Biochemist: A phenylalanine sits in a loop just ahead of a strand in our target, ribosome-binding factor A from an unclassified Candidatus Omnitrophota bacterium. The binder facing it is a nanobody.

Target: MKRTDRVASQIMREVADIIQKEIKNPHLGFVTITSADVTPDLKLAKVYFSVLGDDQQKTDSHNALMHSGRFIRKQLAARLNMRYTPFLDFHIDASIEHVSKIDNILKKINDERKEDADID

Starting nanobody: EVQLQASGGGFVQPGGSLRLSCAASGSLFGIDGIGWFRQAPGKEREFVSAINLGPEERSYYADSVKGRFTISRDNSKNTVYLQMNSLRAEDTATYYCAPLKGVATAGELVYWGQGTQVTVSS

Here is the predicted structure of the unmutated complex.
């Protein structure tokens, strides 16, 4: 596993937790962090997400995340043991217009559970 | 642990109305909202409506149902309702309610319970 993949996975978890626990923006809707990519120099993280709602509510959630980006990055810096905390760039996952991506995520989780059961 | 039970489906003519109920048993701790989803035969499951359970109540609607469907909750009965008005044939589907977290990642599980059938036919 590449270092960038490990960092991206950690960023997904920490960013989701920061948003869930620390962001009190009434325009932020129901958000699923679907993936993250980190540049090889570890200076930028692209965080992809999907949002429930109509087009306006999706736009409102995207704007809320962008508005909170500096705060999220500051909180992320306190959680990562890195010399430089990547800048966060939030992107709506344009390939996910429906719940089908959530279903694919659930299938991936179930497959991981089978692998854990094989250990015993 | 929360269990959600959807009910209230039935047969209705186009233009008619139905009210679906999502009754919760068990604890709602750690759950930020309740959402309605639907799946028609041969189609992918799609989002319909959601409501947050926090002190500032907010409702969310897919574009296809906005203005026709209204989601609400009754805190005293631990129940969420979906009032469906001006029903159309394309609203025919099995409707499911599910718990929601405000922010989730790919590793988090979504529970679907059993659904309730809505059939809109002339």
């Amino acid at each position: 596993m590449k270092r960038t993949d490990r960092v991206a996975s950690q960023i997904m978890r920490e960013v989701a937790d920061i948003i869930q626990k620390e962001i009190k923006n009434p325009h932020l809707g129901f958000v699923t962090i679907t993936s993250a990519d980190v540049t090889p120099d570890l200076k930028l993280a692209k965080v992809y997400f999907s949002v429930l709602g109509d087009d306006q509510q999706k736009t409102d959630s995207h704007n809320a995340l962008m508005h909170s980006g500096r705060f999220i990055r500051k909180q992320l810096a306190a959680r990562l043991n890195m010399r430089y905390t990547p800048f966060l760039d939030f992107h709506i996952d344009a390939s996910i217009e429906h719940v089908s991506k959530i279903d694919n995520i659930l299938k991936k989780i179930n497959d991981e559970r089978k692998e854990d059961a094989d250990i015993d | 642990e929360v269990q959600l039970q959807a009910s209230g489906g039935g047969f209705v003519q186009p233009g008619g109305s139905l009210r679906l109920s999502c009754a919760a048993s068990g604890s709602l701790f750690g759950i930020d909202g309740i959402g309605w989803f639907r799946q028609a035969p041969g189609k992918e499951r799609e989002f319909v409506s959601a409501i947050n359970l926090g002190p500032e109540e907010r409702s969310y609607y897919a574009d296809s149902v906005k203005g026709r469907f209204t989601i609400s909750r009754d805190n005293s009965k631990n129940t969420v309702y979906l009032q469906m008005n001006s029903l159309r044939a394309e609203d025919t589907a099995t409707y499911y309610c599910a718990p929601l977290k405000g922010v989730a990642t790919a590793g988090e599980l979504v529970y679907w319970g059993q659904g309730t059938q809505v059939t809109v036919s002339s």

How do they fit together?

Structural biologist: All structures and binding effects here come from computation, with no measurement behind them. Numbering is sequential along each chain, not by an antibody scheme. That phenylalanine, the target's Phe30, lies against the nanobody's Ala50, Asn52, Tyr60 and Leu100. The CDR3 loop pairs backbone to backbone with the target strand at Val31 and Ile33, while framework residues cover the target's Leu52 and Val99.

Biochemist: With that nanobody as the baseline, what does R58G/T105G do?

Structural biologist: Predicted binding is weaker. Arg58 in CDR2 rests on the target's Pro26, Thr105 in CDR3 grazes its Met12, Ala16 and Ile33, and neither glycine keeps a steady contact. Nanobody Glu56 picks up Pro26 and Val103 engages target Val31, but hydrogen bonds to target Gln20 and Ile33 disappear. Glycine's flexibility may loosen the loops.

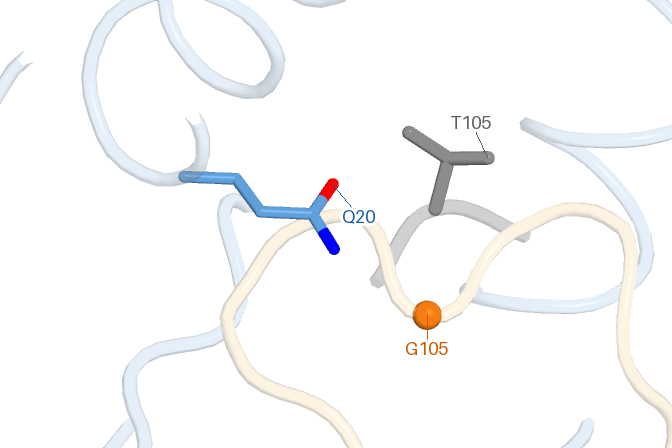
T105G near target Gln20, with the old binder laid onto the new pose; close-ups show old side chains gray, new ones orange and target residues blue. Dashes in these pictures mark polar contacts in a single prediction; the description keeps to bonds found in a majority of the models.

Biochemist: What about A50R/I51V in CDR2?

Structural biologist: The modelled interaction gets weaker, and the complex has no reliable arrangement. Ala50 sits against the target's Phe30, which Ile51 only brushes. A long, charged arginine may be a poor neighbour for that ring, though the valine could contribute.

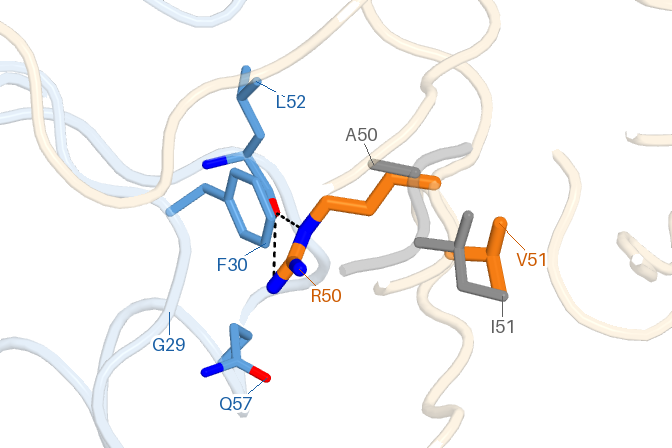
A50R/I51V with target Gly29, Phe30, Leu52 and Gln57.

Biochemist: And V103M/T105L, both in CDR3?

Structural biologist: Predicted binding is much weaker, with no dependable placement of the nanobody. In the baseline, Val103 nestles against Ala16, Ile19 and Gln20 of a target helix, and Thr105 lightly touches the same helix. Both substitutions add bulk, and this mutant can't tell us which is responsible.

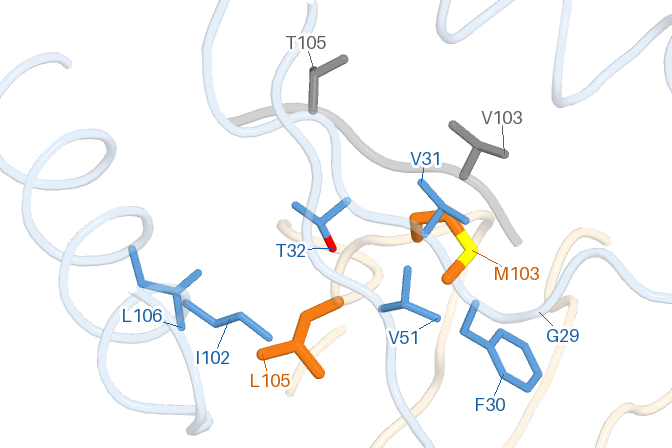
V103M/T105L laid onto the earlier pose, with target residues including Phe30, Val31 and Thr32.

Biochemist: How does A104G/A106I fare?

Structural biologist: It makes the modelled interaction far weaker, leaving the docking uncertain. Both alanines hydrogen-bond through their backbones to the target strand, Ala104 to Val31 and Ile33, and Ala106 to Ile33. Glycine generally forms strands poorly, and isoleucine might crowd the target's Ile105, which Ala106 already touches.

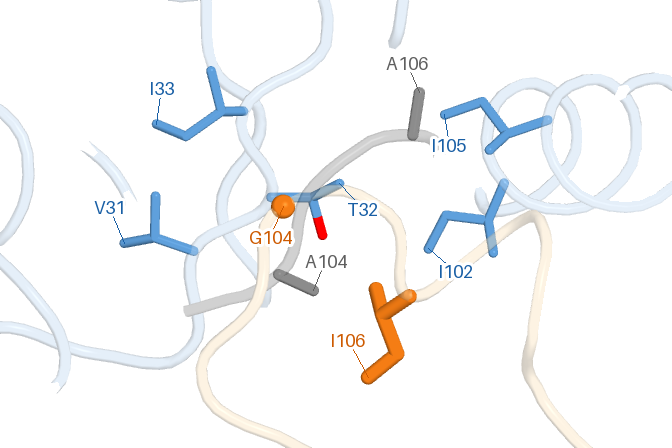
A104G/A106I laid onto the earlier pose, with target Val31, Thr32, Ile33, Ile102 and Ile105.

Biochemist: What happens with V103M/E108W?

Structural biologist: Weaker predicted binding, again without a trustworthy structure. Glu108 only skims the target's Leu106, whereas Val103 is well seated on the helix. Both mutants containing Met103 lose ground, so I suspect the longer side chain, but neither isolates it.

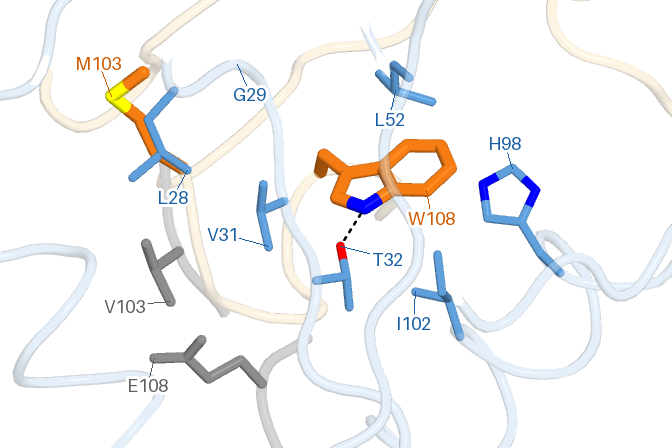
V103M/E108W with target residues including Leu28, Val31, Leu52 and Ile102.

Biochemist: Where does N52Y/G107W land?

Structural biologist: Far below the baseline in predicted binding, and no clear binding mode emerges. The nanobody's Asn52 leans on target Phe30, and its Gly107 just reaches target Ile109. Large aromatic rings may simply lack room in place of these small residues.

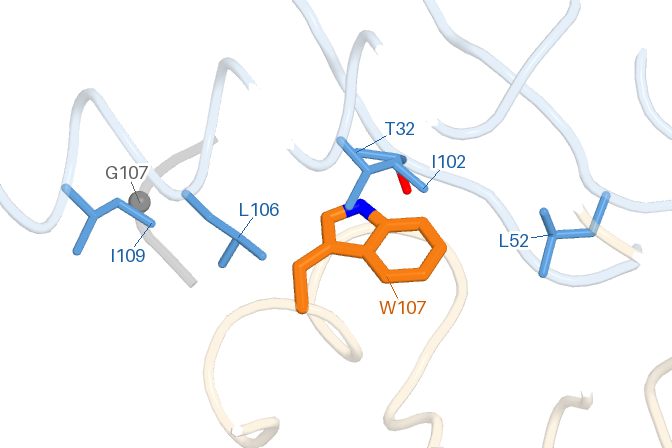
G107W laid onto the earlier pose, with target Thr32, Leu52, Ile102, Leu106 and Ile109.

Biochemist: What does G33I/R58Q give?

Structural biologist: A much weaker modelled interaction, with the nanobody's position unresolved. Gly33 in CDR1 lies at the edge of target Phe30, so isoleucine could intrude on the ring. Replacing Arg58 also changes the side chain resting on target Pro26.

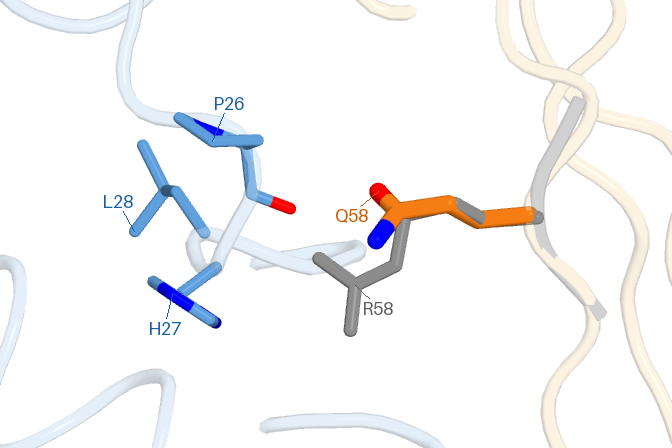
R58Q laid onto the earlier pose, with target Pro26, His27 and Leu28.

Biochemist: And G33V/V103A?

Structural biologist: Predicted binding weakens sharply, and there is no credible complex to inspect. Valine adds a branched side chain beside target Phe30, while alanine removes the methyl groups with which Val103 meets the helix. Crowding at one spot and a cavity at the other are both plausible.

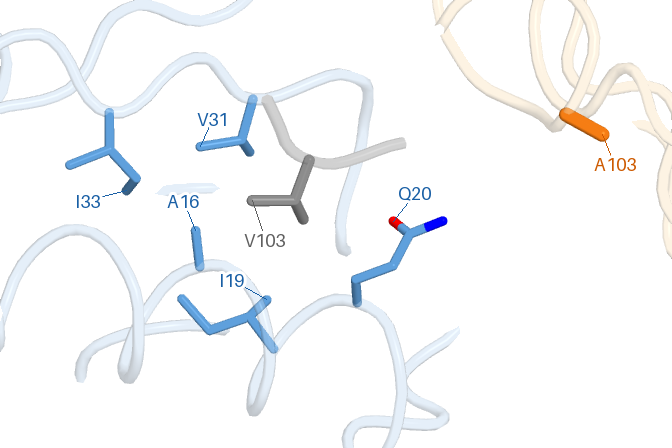
V103A laid onto the earlier pose, with target Ala16, Ile19, Gln20, Val31 and Ile33.

Biochemist: How about A98M/L109H in CDR3?

Structural biologist: The modelled interaction gets stronger, so this mutant becomes the baseline. Position 98 has no lasting target contact as either alanine or methionine, and His109 gives up the leucine's packing on target Leu106. Nanobody Ala106 does gain contact with target Thr34. The contacts don't really explain the improvement, which may come from how the loop is held.

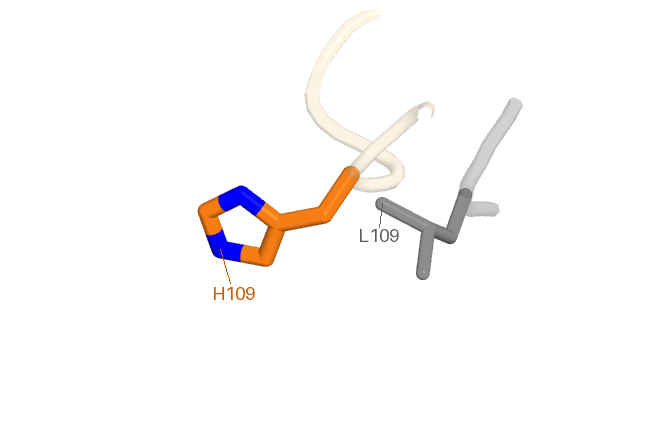
L109H, with the old binder laid onto the new pose and no target residue near enough to draw.

Biochemist: On that baseline, what does N52L/A104D do?

Structural biologist: Predicted binding becomes far weaker, and the model can't settle on a placement. Leucine changes the shape presented to target Phe30. Aspartate, a poor strand former, brings a charge to where Ala104 pairs with target Val31 and Ile33. Either could be disruptive.

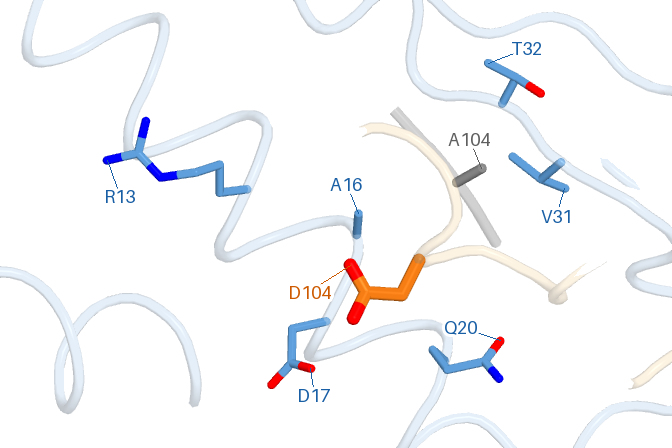
A104D laid onto the earlier pose, with target residues including Arg13, Asp17, Val31 and Thr32.

Biochemist: And R58Y/K101L?

Structural biologist: Here the modelled interaction is weaker. Tyr58 packs against target Pro26, which Arg58 only brushes in this baseline, but Leu101 loses the lysine's light touch on target Gln20 and Phe30. The nanobody shifts, breaking the hydrogen bonds from Asp32 and Val103 to Gln20 and from Gly102 to target Val31. Those losses probably outweigh the new ring contact.

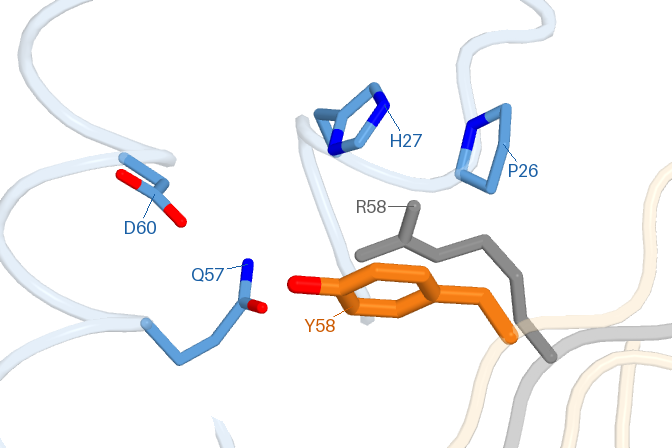
R58Y with target Pro26, His27, Gln57 and Asp60.

Biochemist: What comes of K101R/V103R?

Structural biologist: Much weaker predicted binding. Arg101 still hardly reaches target Gln20. Arg103 abandons the valine's seat on the helix, instead lying against target Leu28 and hydrogen-bonding to the backbones of Leu28 and Val31. The nanobody moves, and despite some new framework contacts, its Asp32 loses target Gln20, Phe37 loses Leu52, and Ala50 loses Phe30. The valine's greasy niche seems ill suited to a long, charged side chain.

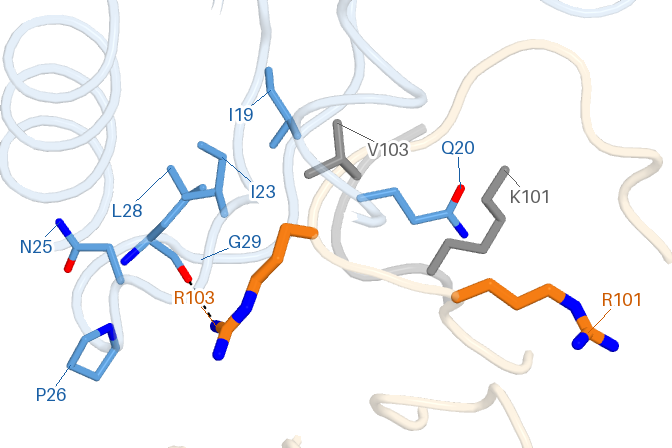
K101R/V103R with target residues including Ile19, Gln20, Ile23 and Leu28.

Biochemist: What is the effect of G33S/S59N?

Structural biologist: The modelled interaction is far weaker, with no convincing fit. Ser59 in CDR2 bonds to target Gln57 through its backbone, which asparagine could in principle preserve. Isoleucine, valine and now serine at nanobody position 33 all accompany large losses, hinting that glycine's size or flexibility matters beside target Phe30, although each comes with another substitution.

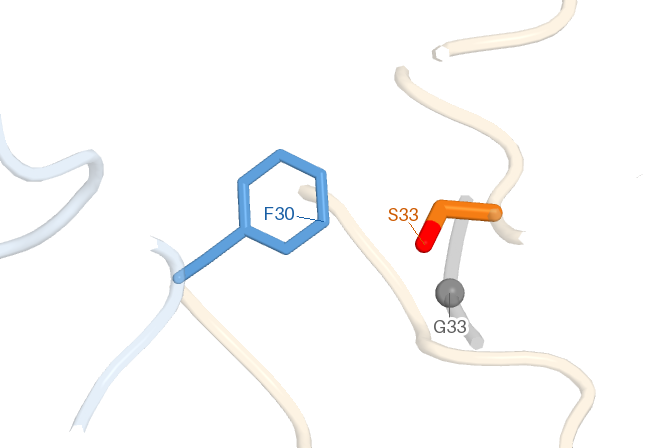
G33S beside target Phe30.

Biochemist: And L100V/V103F?

Structural biologist: Predicted binding is a great deal weaker, and the orientation is undetermined. Leu100 in CDR3 spans the target's Phe30 and Leu52, which a shorter valine may fail to do. Phenylalanine at 103 may meanwhile be too large for the space against the helix.

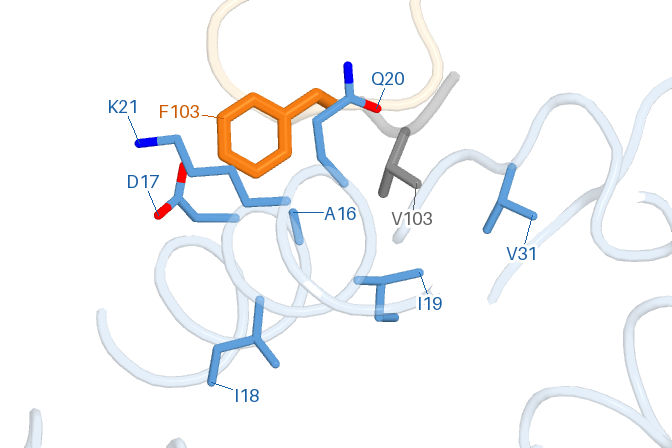
V103F laid onto the earlier pose, with target residues including Ala16, Ile19, Gln20 and Val31.

Biochemist: What does A104V/H109P do?

Structural biologist: It strengthens the modelled interaction and is carried forward as the baseline. Val104 keeps the alanine's backbone bonds to target Val31 and Ile33 and adds packing on Thr32. Valine favors strand geometry, unlike the glycine and aspartate seen here earlier. Pro109 grazes target Leu106, where histidine has no steady contact, and may stiffen the loop. Either substitution could supply the gain.

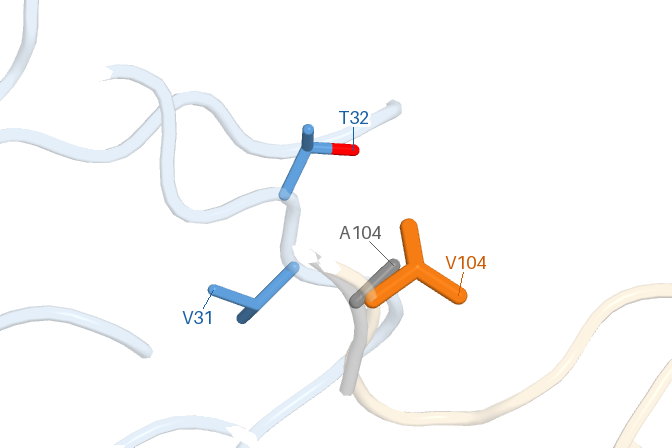
A104V with target Val31 and Thr32.

Biochemist: From there, how does L100V/K101L behave?

Structural biologist: Predicted binding is far weaker, with no well-defined complex. Again the leucine bridging target Phe30 and Leu52 is shortened, and the lysine near target Gln20 loses its charge. Each substitution has already appeared in a mutant with weaker predicted binding, so both remain suspects.

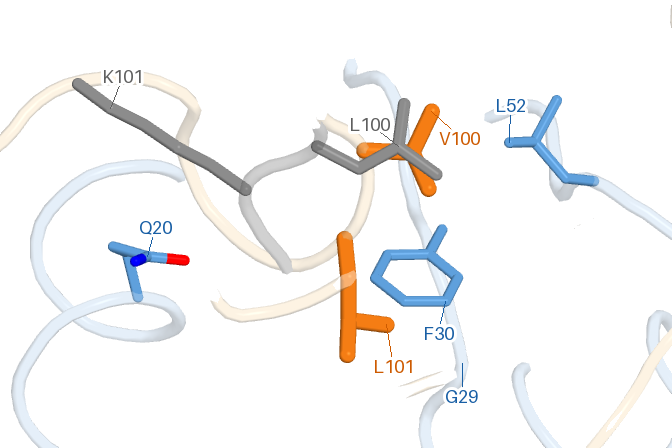
L100V/K101L laid onto the earlier pose, with target Gln20, Gly29, Phe30 and Leu52.

Biochemist: What about G102K/T105L?

Structural biologist: The modelled interaction grows stronger, making this mutant the baseline. Lys102 retains the glycine's backbone bonds to target Gln20 and Val31, while adding packing on Leu28 and a hydrogen bond to the backbone of Ile23. Lysine suits such a spot, having a greasy stem and a polar tip. Leu105 extends the threonine's contact with target Met12 to Arg13, Ala16 and Ile33. Nanobody Val103 loses its packing on Gln20, and Val110 its packing on target Leu106. The gain belongs to the pair, but leucine's fit here casts further suspicion on the methionine in V103M/T105L.

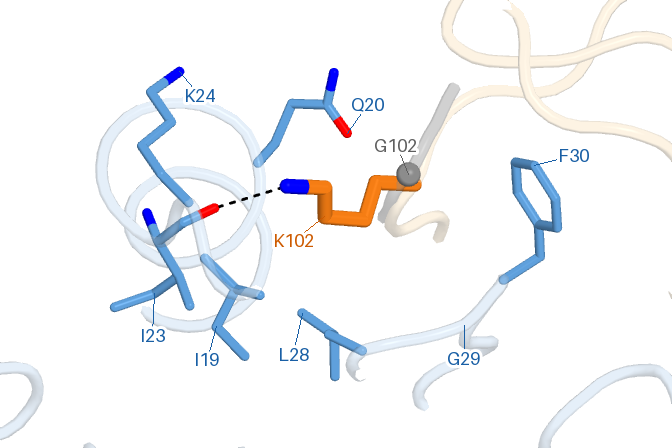
G102K with target residues including Gln20, Ile23, Leu28 and Phe30.

Biochemist: Which design comes out best overall?

Structural biologist: That one, carrying A98M/G102K/A104V/T105L/L109P. Its predicted binding is far stronger than the starting nanobody's, and its interface is modelled with confidence.

Final nanobody: EVQLQASGGGFVQPGGSLRLSCAASGSLFGIDGIGWFRQAPGKEREFVSAINLGPEERSYYADSVKGRFTISRDNSKNTVYLQMNSLRAEDTATYYCMPLKKVVLAGEPVYWGQGTQVTVSS

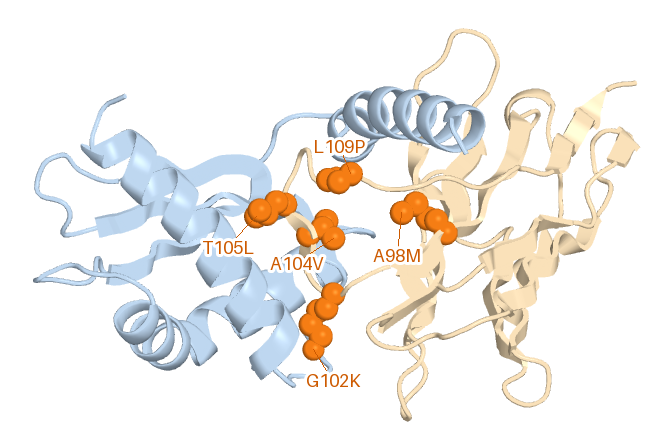
The final complex, with the target pale blue, the binder pale orange and side chains that differ from the start as orange spheres.

Biochemist: So what does this target want from a binder?

Structural biologist: The predictions favor a CDR3 whose backbone at 102, 104 and 106 pairs with the target strand at Val31 and Ile33. Along that stretch they favor lysine at 102 reaching target Ile23 and Leu28, compact valine at 103 against Ala16 and Ile19, strand-forming valine at 104 over Thr32, leucine at 105 on the helix around Met12, and small alanine at 106.

Around target Phe30, they favor keeping the nanobody's small Gly33 and Ala50, aromatic Tyr60 and hydrophobic Leu100, with Phe37 and Phe47 covering target Leu52. The best design also keeps nanobody Asp32 hydrogen-bonded to target Gln20, and salt bridges from its Arg45 and Lys66 to target Asp103 and Asp54.

They disfavor extra bulk or charge beside Phe30, resizing Val103, shortening Leu100, and glycine or aspartate within the paired strand. Since every mutant combines substitutions, these preferences are inferences from patterns in the predictions.